Tuning a nanobody against an archaeal cyclophilin-like protein

The target was a cyclophilin TM1367-like domain-containing protein from Archaea, and the sequence used may represent just one domain of it.

Target sequence: MTGLRVHVGDEALTAAWVEGAPETRAALDAALPLSGDAHRWGDELYVDVPVAVGPEDASASVPVGAVAYWPAGPALCLFWGPTPASSGQEPRAASPVTLVGRLDDPDALAALDPPGGVSVRVERRD

The binder was a 122-residue nanobody, which started as: DVQLVESGGGSVQAGGSLRLSCAASGRTSGIFFMAWFRQAPGKEREFVVAINLRGGITSYADSVKGRFTISVDNAKDTVYLQMNSLKPEDTAVYYCAALWLDAETHNITEYWGLGTQVTVSS

Modelled complex:
């Protein structure tokens, strides 16, 4: 079972791939490592990615700790709490996203409270 | 310091068409994403369609695919929603939303219009 290492600034986090969305996961995996300066929107960060695939069982509502692909970006998103699109505590994207992973410890990302512009790098976890 | 104004709502019979507009004004050069949402009485606001202005990528809710089309003017500050083959289930207040990126801070701000009513009679 392979996973992801997610660097947010100086912090290293881990995530696991979900079982669903096989085409999106394969396209993202083939593009690793990914990096960029992230944009912040509520309790979400996203980085642009050079991956162009359609939605795959996409939803605007995602669980806390979601790692999701945003076809409209295109971008890879990290969610750790509500966004301005949320009506409660549940994270919501601006338009449907494909869930591809889950952070092992989303509370670590919440505690970091990373600013917009933070460097994000995503790589395979050995 | 961005304002969004929707227009083009009204009443039509089932099977008819309407074209909604959303005009953005103010500091519009930071807008990179525009979307339509709708809210029927007693229901939660739901996603209808969006366009990323930087590449033209569009996203449609399954319930409107093939019937609704989003487009944008050349200046990229007015977005249109062409609604064809309307059904009574499409009756709702339609809201325009925009995401604005601050290039210096990488923070995103959302803006919403006040909405325009669409009523589809059977």
């Amino acid at each position: 079972m392979t996973g992801l290492r997610v660097h947010v600034g100086d912090e290293a986090l881990t995530a696991a791939w979900v079982e669903g969305a096989p085409e999106t996961r394969a396209a993202l995996d083939a593009a690793l490592p990914l990096s960029g300066d992230a944009h912040r929107w509520g309790d979400e960060l996203y980085v642009d990615v050079p991956v162009a695939v359609g939605p795959e069982d996409a939803s605007a509502s995602v669980p806390v700790g979601a790692v999701a692909y945003w076809p409209a970006g295109p971008a890879l998103c990290l969610f750790w709490g509500p966004t301005p699109a949320s009506s409660g505590q549940e994270p919501r994207a601006a338009s449907p996203v494909t869930l591809v992973g889950r952070l092992d410890d989303p509370d670590a990302l919440a505690a970091l409270d990373p600013p917009g512009g933070v460097s994000v790098r995503v790589e395979r976890r050995d | 310091d961005v304002q969004l104004v929707e227009s083009g709502g009204g009443s039509v019979q089932a099977g008819g068409s309407l074209r909604l507009s959303c005009a953005a004004s103010g500091r519009t050069s930071g807008i990179f994403f525009m979307a339509w949402f709708r809210q029927a009485p007693g229901k939660e606001r739901e996603f209808v369609v969006a366009i990323n202005l930087r590449g033209g990528i569009t996203s449609y809710a399954d319930s409107v695919k093939g019937r609704f089309t989003i487009s944008v003017d050349n200046a990229k500050d007015t977005v249109y929603l062409q609604m064809n083959s309307l059904k009574p289930e499409d009756t709702a207040v339609y809201y325009c939303a925009a995401l604005w990126l601050d290039a210096e801070t990488h923070n995103i701000t959302e803006y919403w219009g006040l909405g325009t009513q669409v009523t589809v009679s059977s």

On the target, the site combined a strand running from Asp37 to Trp41, the aromatic strand residues Tyr46 and Trp70, and loops around Ala72, Pro84, Ala94 and Gly116. The nanobody's third binding loop, CDR3, lay along that strand and formed hydrogen bonds with its backbone. CDR1 met target Trp70, and CDR2 faced the target loop from Pro71 to Pro74. Numbering is sequential along each chain and follows no antibody scheme.

The structures were computed rather than measured, so every effect on binding described here is a prediction. Each design was made from the best one so far, the incumbent, and compared with it.

The first design was Ala50Tyr in CDR2, where the alanine only grazed target Ser95. Predicted binding was weaker. No reliable bound structure emerged, so the tyrosine's contacts are unknown, though a large ring may have been hard to fit where a methyl group had been.

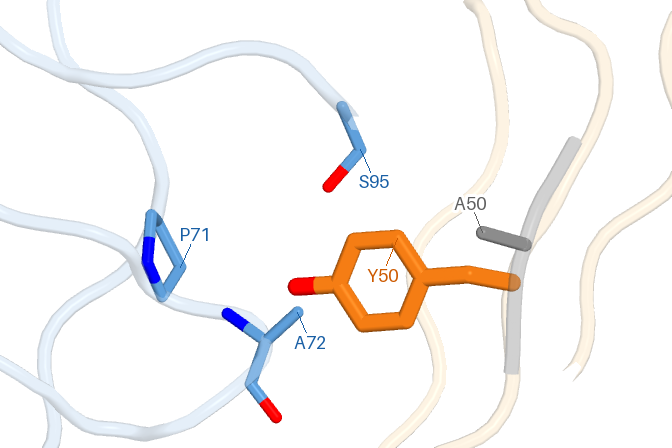
Ala50Tyr is shown with the old side chain in gray, the new one in orange, and target Pro71, Ala72 and Ser95 in blue. Throughout, dashed lines are the polar contacts of just the one model drawn; the text goes by what most predictions agree on, which may be fewer bonds.

His106Gly changed a CDR3 histidine that hydrogen-bonded to target His39, rested against His39, Gly116 and Gly117, and paired backbones with Arg40. Computed binding went down sharply, and the nanobody could not be placed with confidence. Glycine removes the side chain and makes the backbone more flexible, so it probably cost the ring's contacts and loosened the pairing as well.

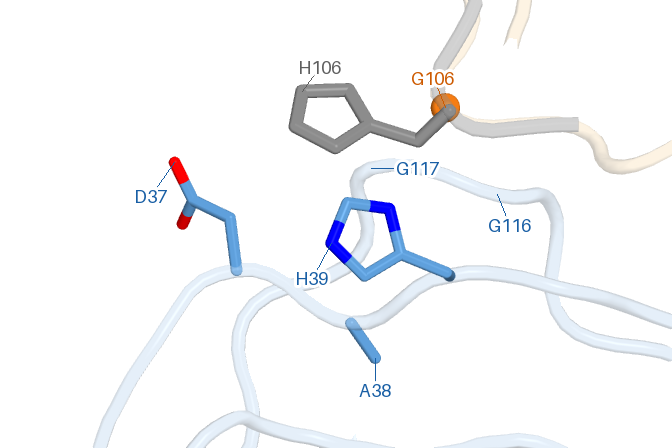
His106Gly is shown with target Asp37, Ala38, His39, Gly116 and Gly117.

Next came Phe33Leu + Ile108Val. Phe33 in CDR1 lay against target Trp70 and Ala94, while Ile108 in CDR3 touched target His39, Trp41 and Tyr46 and made a backbone hydrogen bond with Arg40. The pair was expected to reduce affinity. Leu33 kept Trp70 but lost Ala94, and Val108 lost only His39. Both side chains had shrunk and probably covered less of the target, but this design alone could not say which swap was responsible.

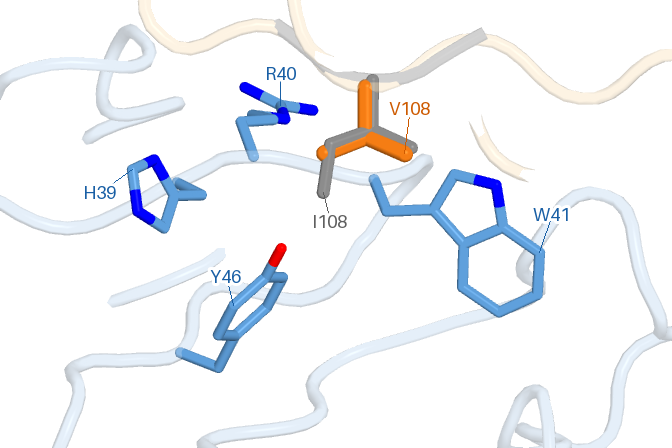
The Ile108Val swap is shown with target His39, Arg40, Trp41 and Tyr46.

Phe33Met changed only the phenylalanine that contacted target Trp70 and Ala94. Predicted binding was much weaker, and the model gave no dependable view of the methionine's contacts. Methionine is hydrophobic too, so the position seemed to need something more specific, most likely a rigid aromatic face to set against the tryptophan.

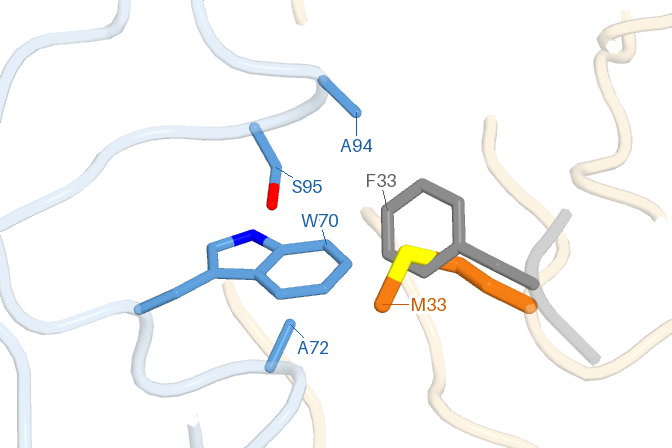
Phe33Met is shown beside target Trp70, Ala72, Ala94 and Ser95.

Ile57Leu replaced a CDR2 residue that brushed the target loop from Pro71 to Pro74. This swap was expected to hurt badly, so the starting nanobody remained the incumbent. The bound arrangement became uncertain, and the light original contacts do not explain so large an effect. Isoleucine branches closer to the backbone than leucine does, which may have helped CDR2 hold its shape.

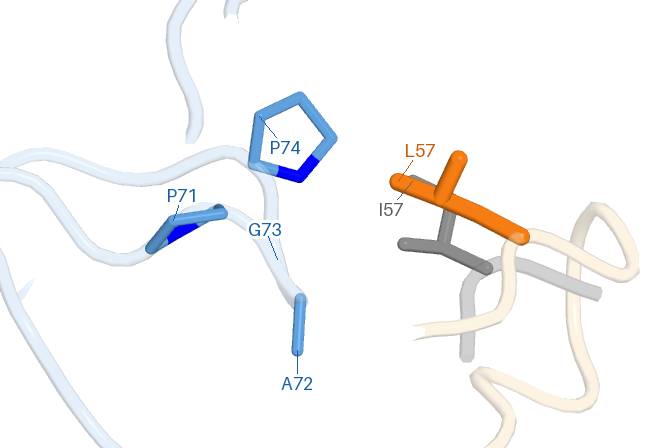
Ile57Leu is shown along target Pro71, Ala72, Gly73 and Pro74.

Gly55Lys added a side chain at a CDR2 position that had no consistent contact with the target. Computed binding went up substantially, and this design became the incumbent. Lys55 leaned on target Pro74, and Glu44 in the nanobody framework gained a salt bridge to target Arg92. The lysine formed no salt bridge itself, so the benefit may have come from added surface, or from a less flexible loop that seated the nanobody differently.

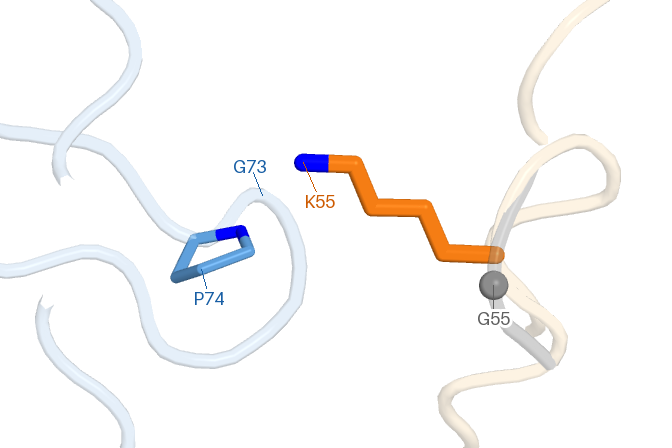
Gly55Lys is shown next to target Gly73 and Pro74.

On that background, Thr105Ser + Glu110Asp trimmed two CDR3 side chains. Thr105 skimmed target Gly116 and Gly117, and Glu110 lay against target Pro84. Predicted binding was stronger, and both swaps were carried forward. Ser105 stayed as peripheral as the threonine, whereas Asp110 kept Pro84 and now both touched and hydrogen-bonded to target Trp41. Elsewhere, nanobody Phe33 reached target Ser95, and framework Arg45 gained hydrogen bonds with target Arg92 and the backbone of Pro84. Engaging Trp41 was a plausible reason, although the two swaps had not yet been separated.

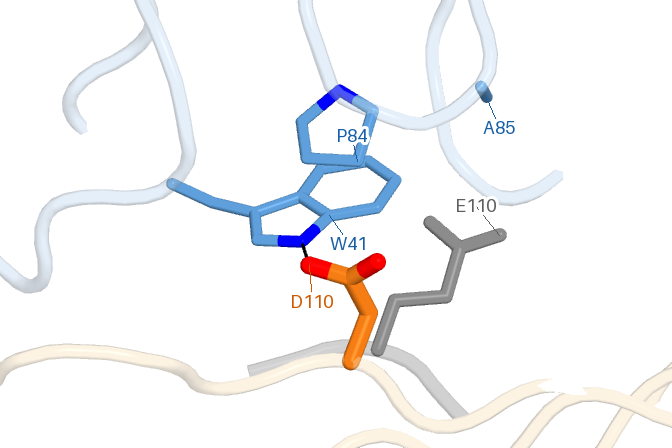
The Glu110Asp swap is shown with target Trp41, Pro84 and Ala85.

Ile108Val then appeared alone. In the incumbent, the isoleucine contacted target His39, Arg40, Trp41 and Tyr46. Computed binding was essentially unchanged, and the swap was not kept. Valine lost His39 but preserved the rest, including the backbone bond to Arg40, while nanobody Glu44 gained a hydrogen bond to target Ser87. This suggested that Phe33Leu had caused the earlier pair's decline, though the background had changed since then.

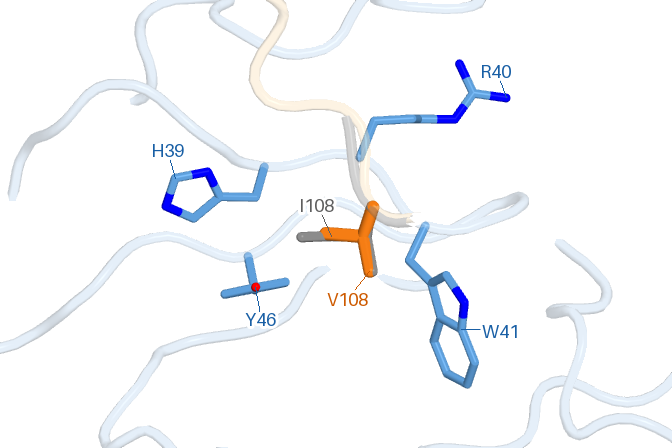
Ile108Val is shown among target His39, Arg40, Trp41 and Tyr46.

Ser105Thr restored the original residue where serine lightly touched target Gly116 and Gly117. Predicted binding held steady, so the incumbent kept its serine. Threonine made the same faint contacts, and nanobody Phe47 lost a contact with target Ala94. Since position 105 seemed indifferent to the extra methyl group, Glu110Asp was the likely source of that pair's gain.

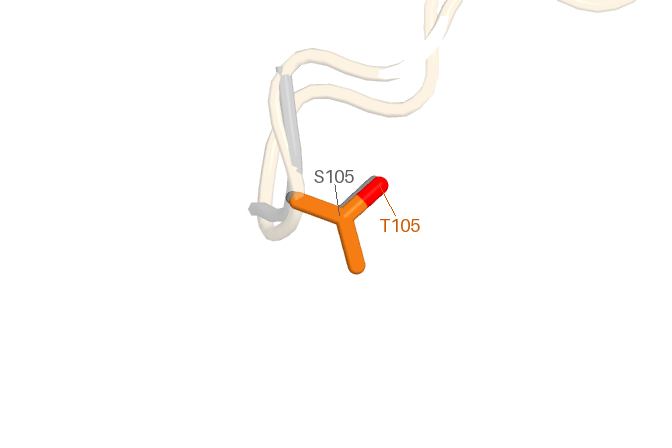
Ser105Thr is shown with no target residue close enough to be drawn.

Asp110Met replaced the aspartate that hydrogen-bonded to target Trp41 and sat against Trp41 and Pro84. The swap was expected to enhance affinity, making this design the new incumbent. Methionine gave up the hydrogen bond but touched both residues and extended to target Ala85. Nanobody Arg45 lost its bond to the Pro84 backbone, and Phe47 lost contact with target Ala94. Tryptophan, proline and alanine offer a largely nonpolar surface, which probably suited methionine better than a charged group. From glutamate to aspartate to methionine, predicted binding rose as more of this patch was covered.

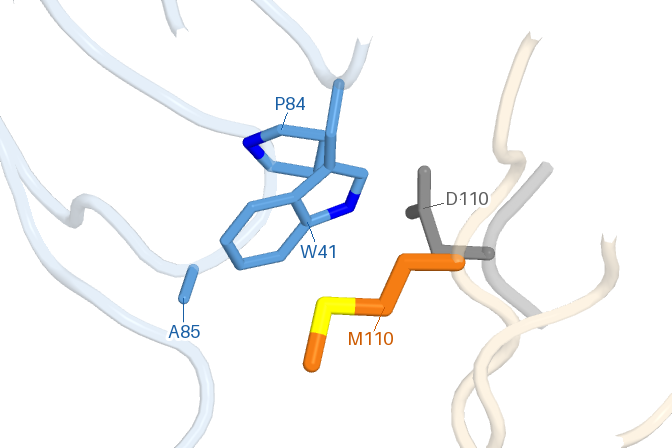
Asp110Met is shown with target Trp41, Pro84 and Ala85.

Ser59Ile altered a CDR2 serine in marginal contact with target Ala72 and Ser95. Computed binding stayed about level, and the incumbent stood. Isoleucine settled against Ala72, but a contact with so small a side chain apparently added little.

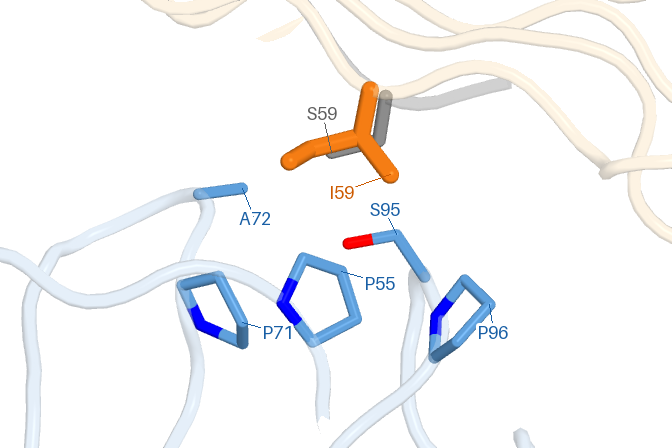
Ser59Ile is shown near target Pro55, Pro71, Ala72, Ser95 and Pro96.

Phe32Tyr added a hydroxyl to a CDR1 ring that only just reached target Tyr46 and Trp70. It was expected neither to help nor to hurt, and was left out. Tyr32 hydrogen-bonded to Tyr46, while nanobody Asn107 lost its hydrogen bond to the backbone of target Gly116. The changes may have offset each other, or the new bond may have been worth little more than the bonds to water it replaced.

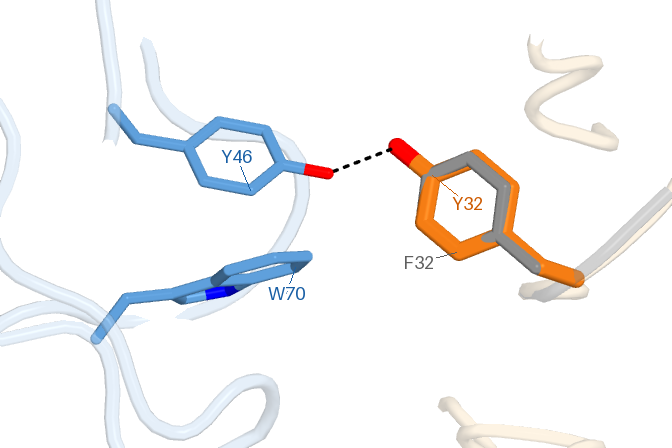
Phe32Tyr is shown beside target Tyr46 and Trp70.

Leu99Val shortened a CDR3 residue that pressed against target Trp41. Predicted binding was far weaker, so leucine stayed. Valine no longer reached Trp41 and merely grazed target Ala94. Nanobody Phe33 picked up target Ala72, and Asn107 again lost its bond to target Gly116. That bond had also disappeared with Phe32Tyr at no net cost, which points to the missing tryptophan contact as the likelier cause.

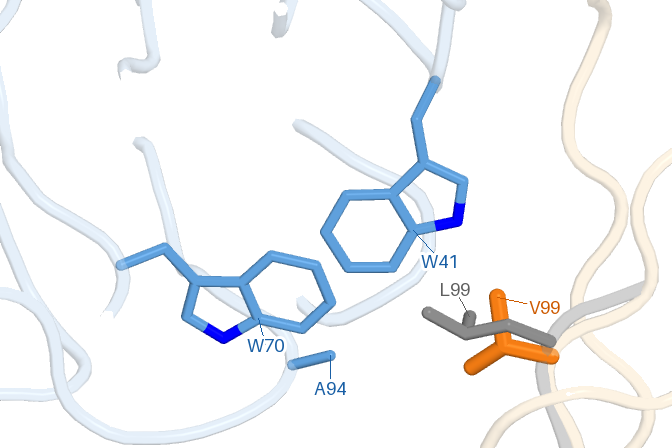
Leu99Val is shown with target Trp41, Trp70 and Ala94.

Lys55Leu revisited the CDR2 lysine, which by now only brushed target Gly73 and Pro74. Computed binding hardly moved, and lysine was retained. Leucine made the same light contacts without a charge. The earlier gain at this position therefore probably owed more to replacing glycine than to anything particular about lysine.

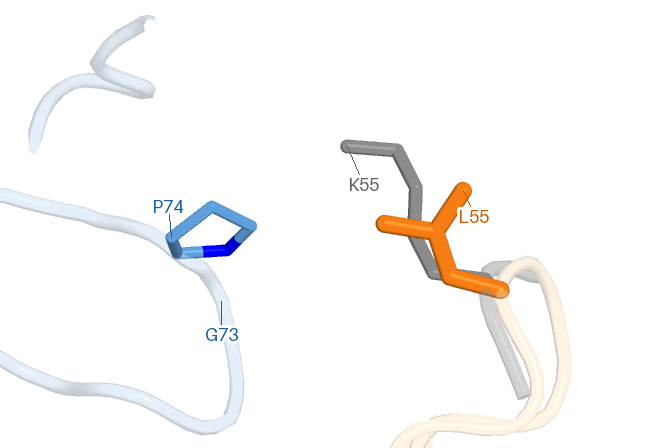
Lys55Leu is shown next to target Gly73 and Pro74.

Leu101His changed a CDR3 leucine that rested on target His39. Predicted affinity was about the same, leaving the incumbent in place. His101 touched His39 and hydrogen-bonded to it, but nanobody His106 stopped packing against that residue. The nanobody's histidines may have been competing for the same partner, trading one contact for another.

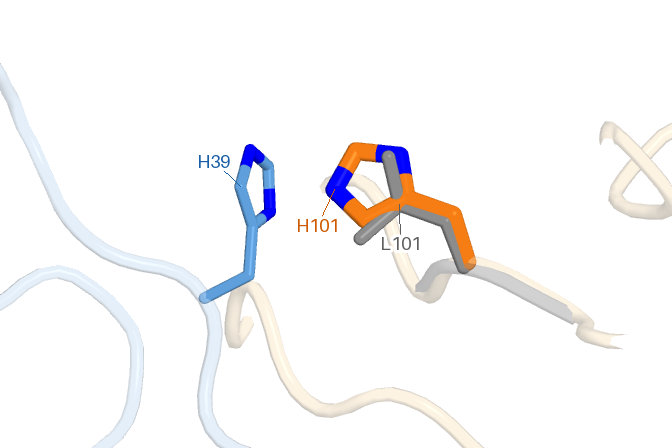
Leu101His is shown with target His39.

The best design overall was Gly55Lys + Thr105Ser + Glu110Met. Its predicted binding was much stronger than that of the starting nanobody, and its interface was modeled with confidence.

Final sequence: DVQLVESGGGSVQAGGSLRLSCAASGRTSGIFFMAWFRQAPGKEREFVVAINLRKGITSYADSVKGRFTISVDNAKDTVYLQMNSLKPEDTAVYYCAALWLDAESHNITMYWGLGTQVTVSS

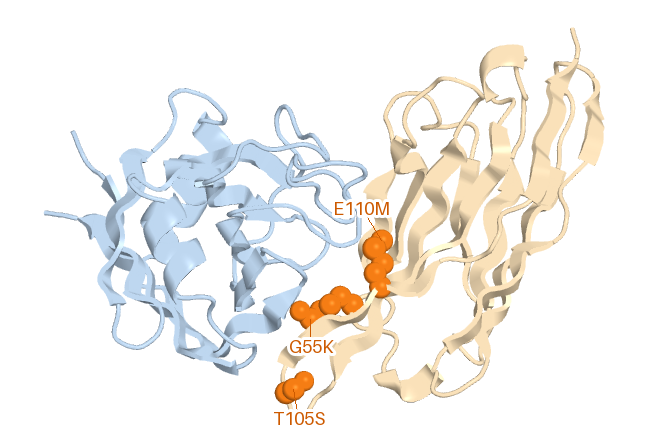
The final complex is shown with the target in pale blue, the nanobody in pale orange, and the side chains that differ from the start as orange spheres.

Against this target, the predictions favor a binder that pairs with the backbone of Arg40 and covers the aromatic side chains nearby. Nanobody His106 and Ile108 supplied the pairing, with valine tolerated at 108. Target Trp41 was best served by a leucine long enough to reach it from nanobody position 99, and by a nonpolar methionine at 110 that also covered target Pro84 and Ala85. Target Trp70 appeared to need an aromatic partner at nanobody position 33. Around this core, nanobody Asn52 hydrogen-bonded to the backbone of target Ala72 and Gly73, while framework Glu44, Arg45 and Phe47 met the target loops around Ala85, Arg92 and Ser95, though none of these nanobody residues was varied.

In CDR2, the predictions favor a small residue at 50, isoleucine at 57, and a side chain such as lysine or leucine in place of glycine at 55. They argue against stripping His106 to glycine, shortening Leu99 or removing the ring of Phe33. Extra hydrogen bonds from nanobody positions 32 and 101, or more bulk at 59, brought no clear predicted gain.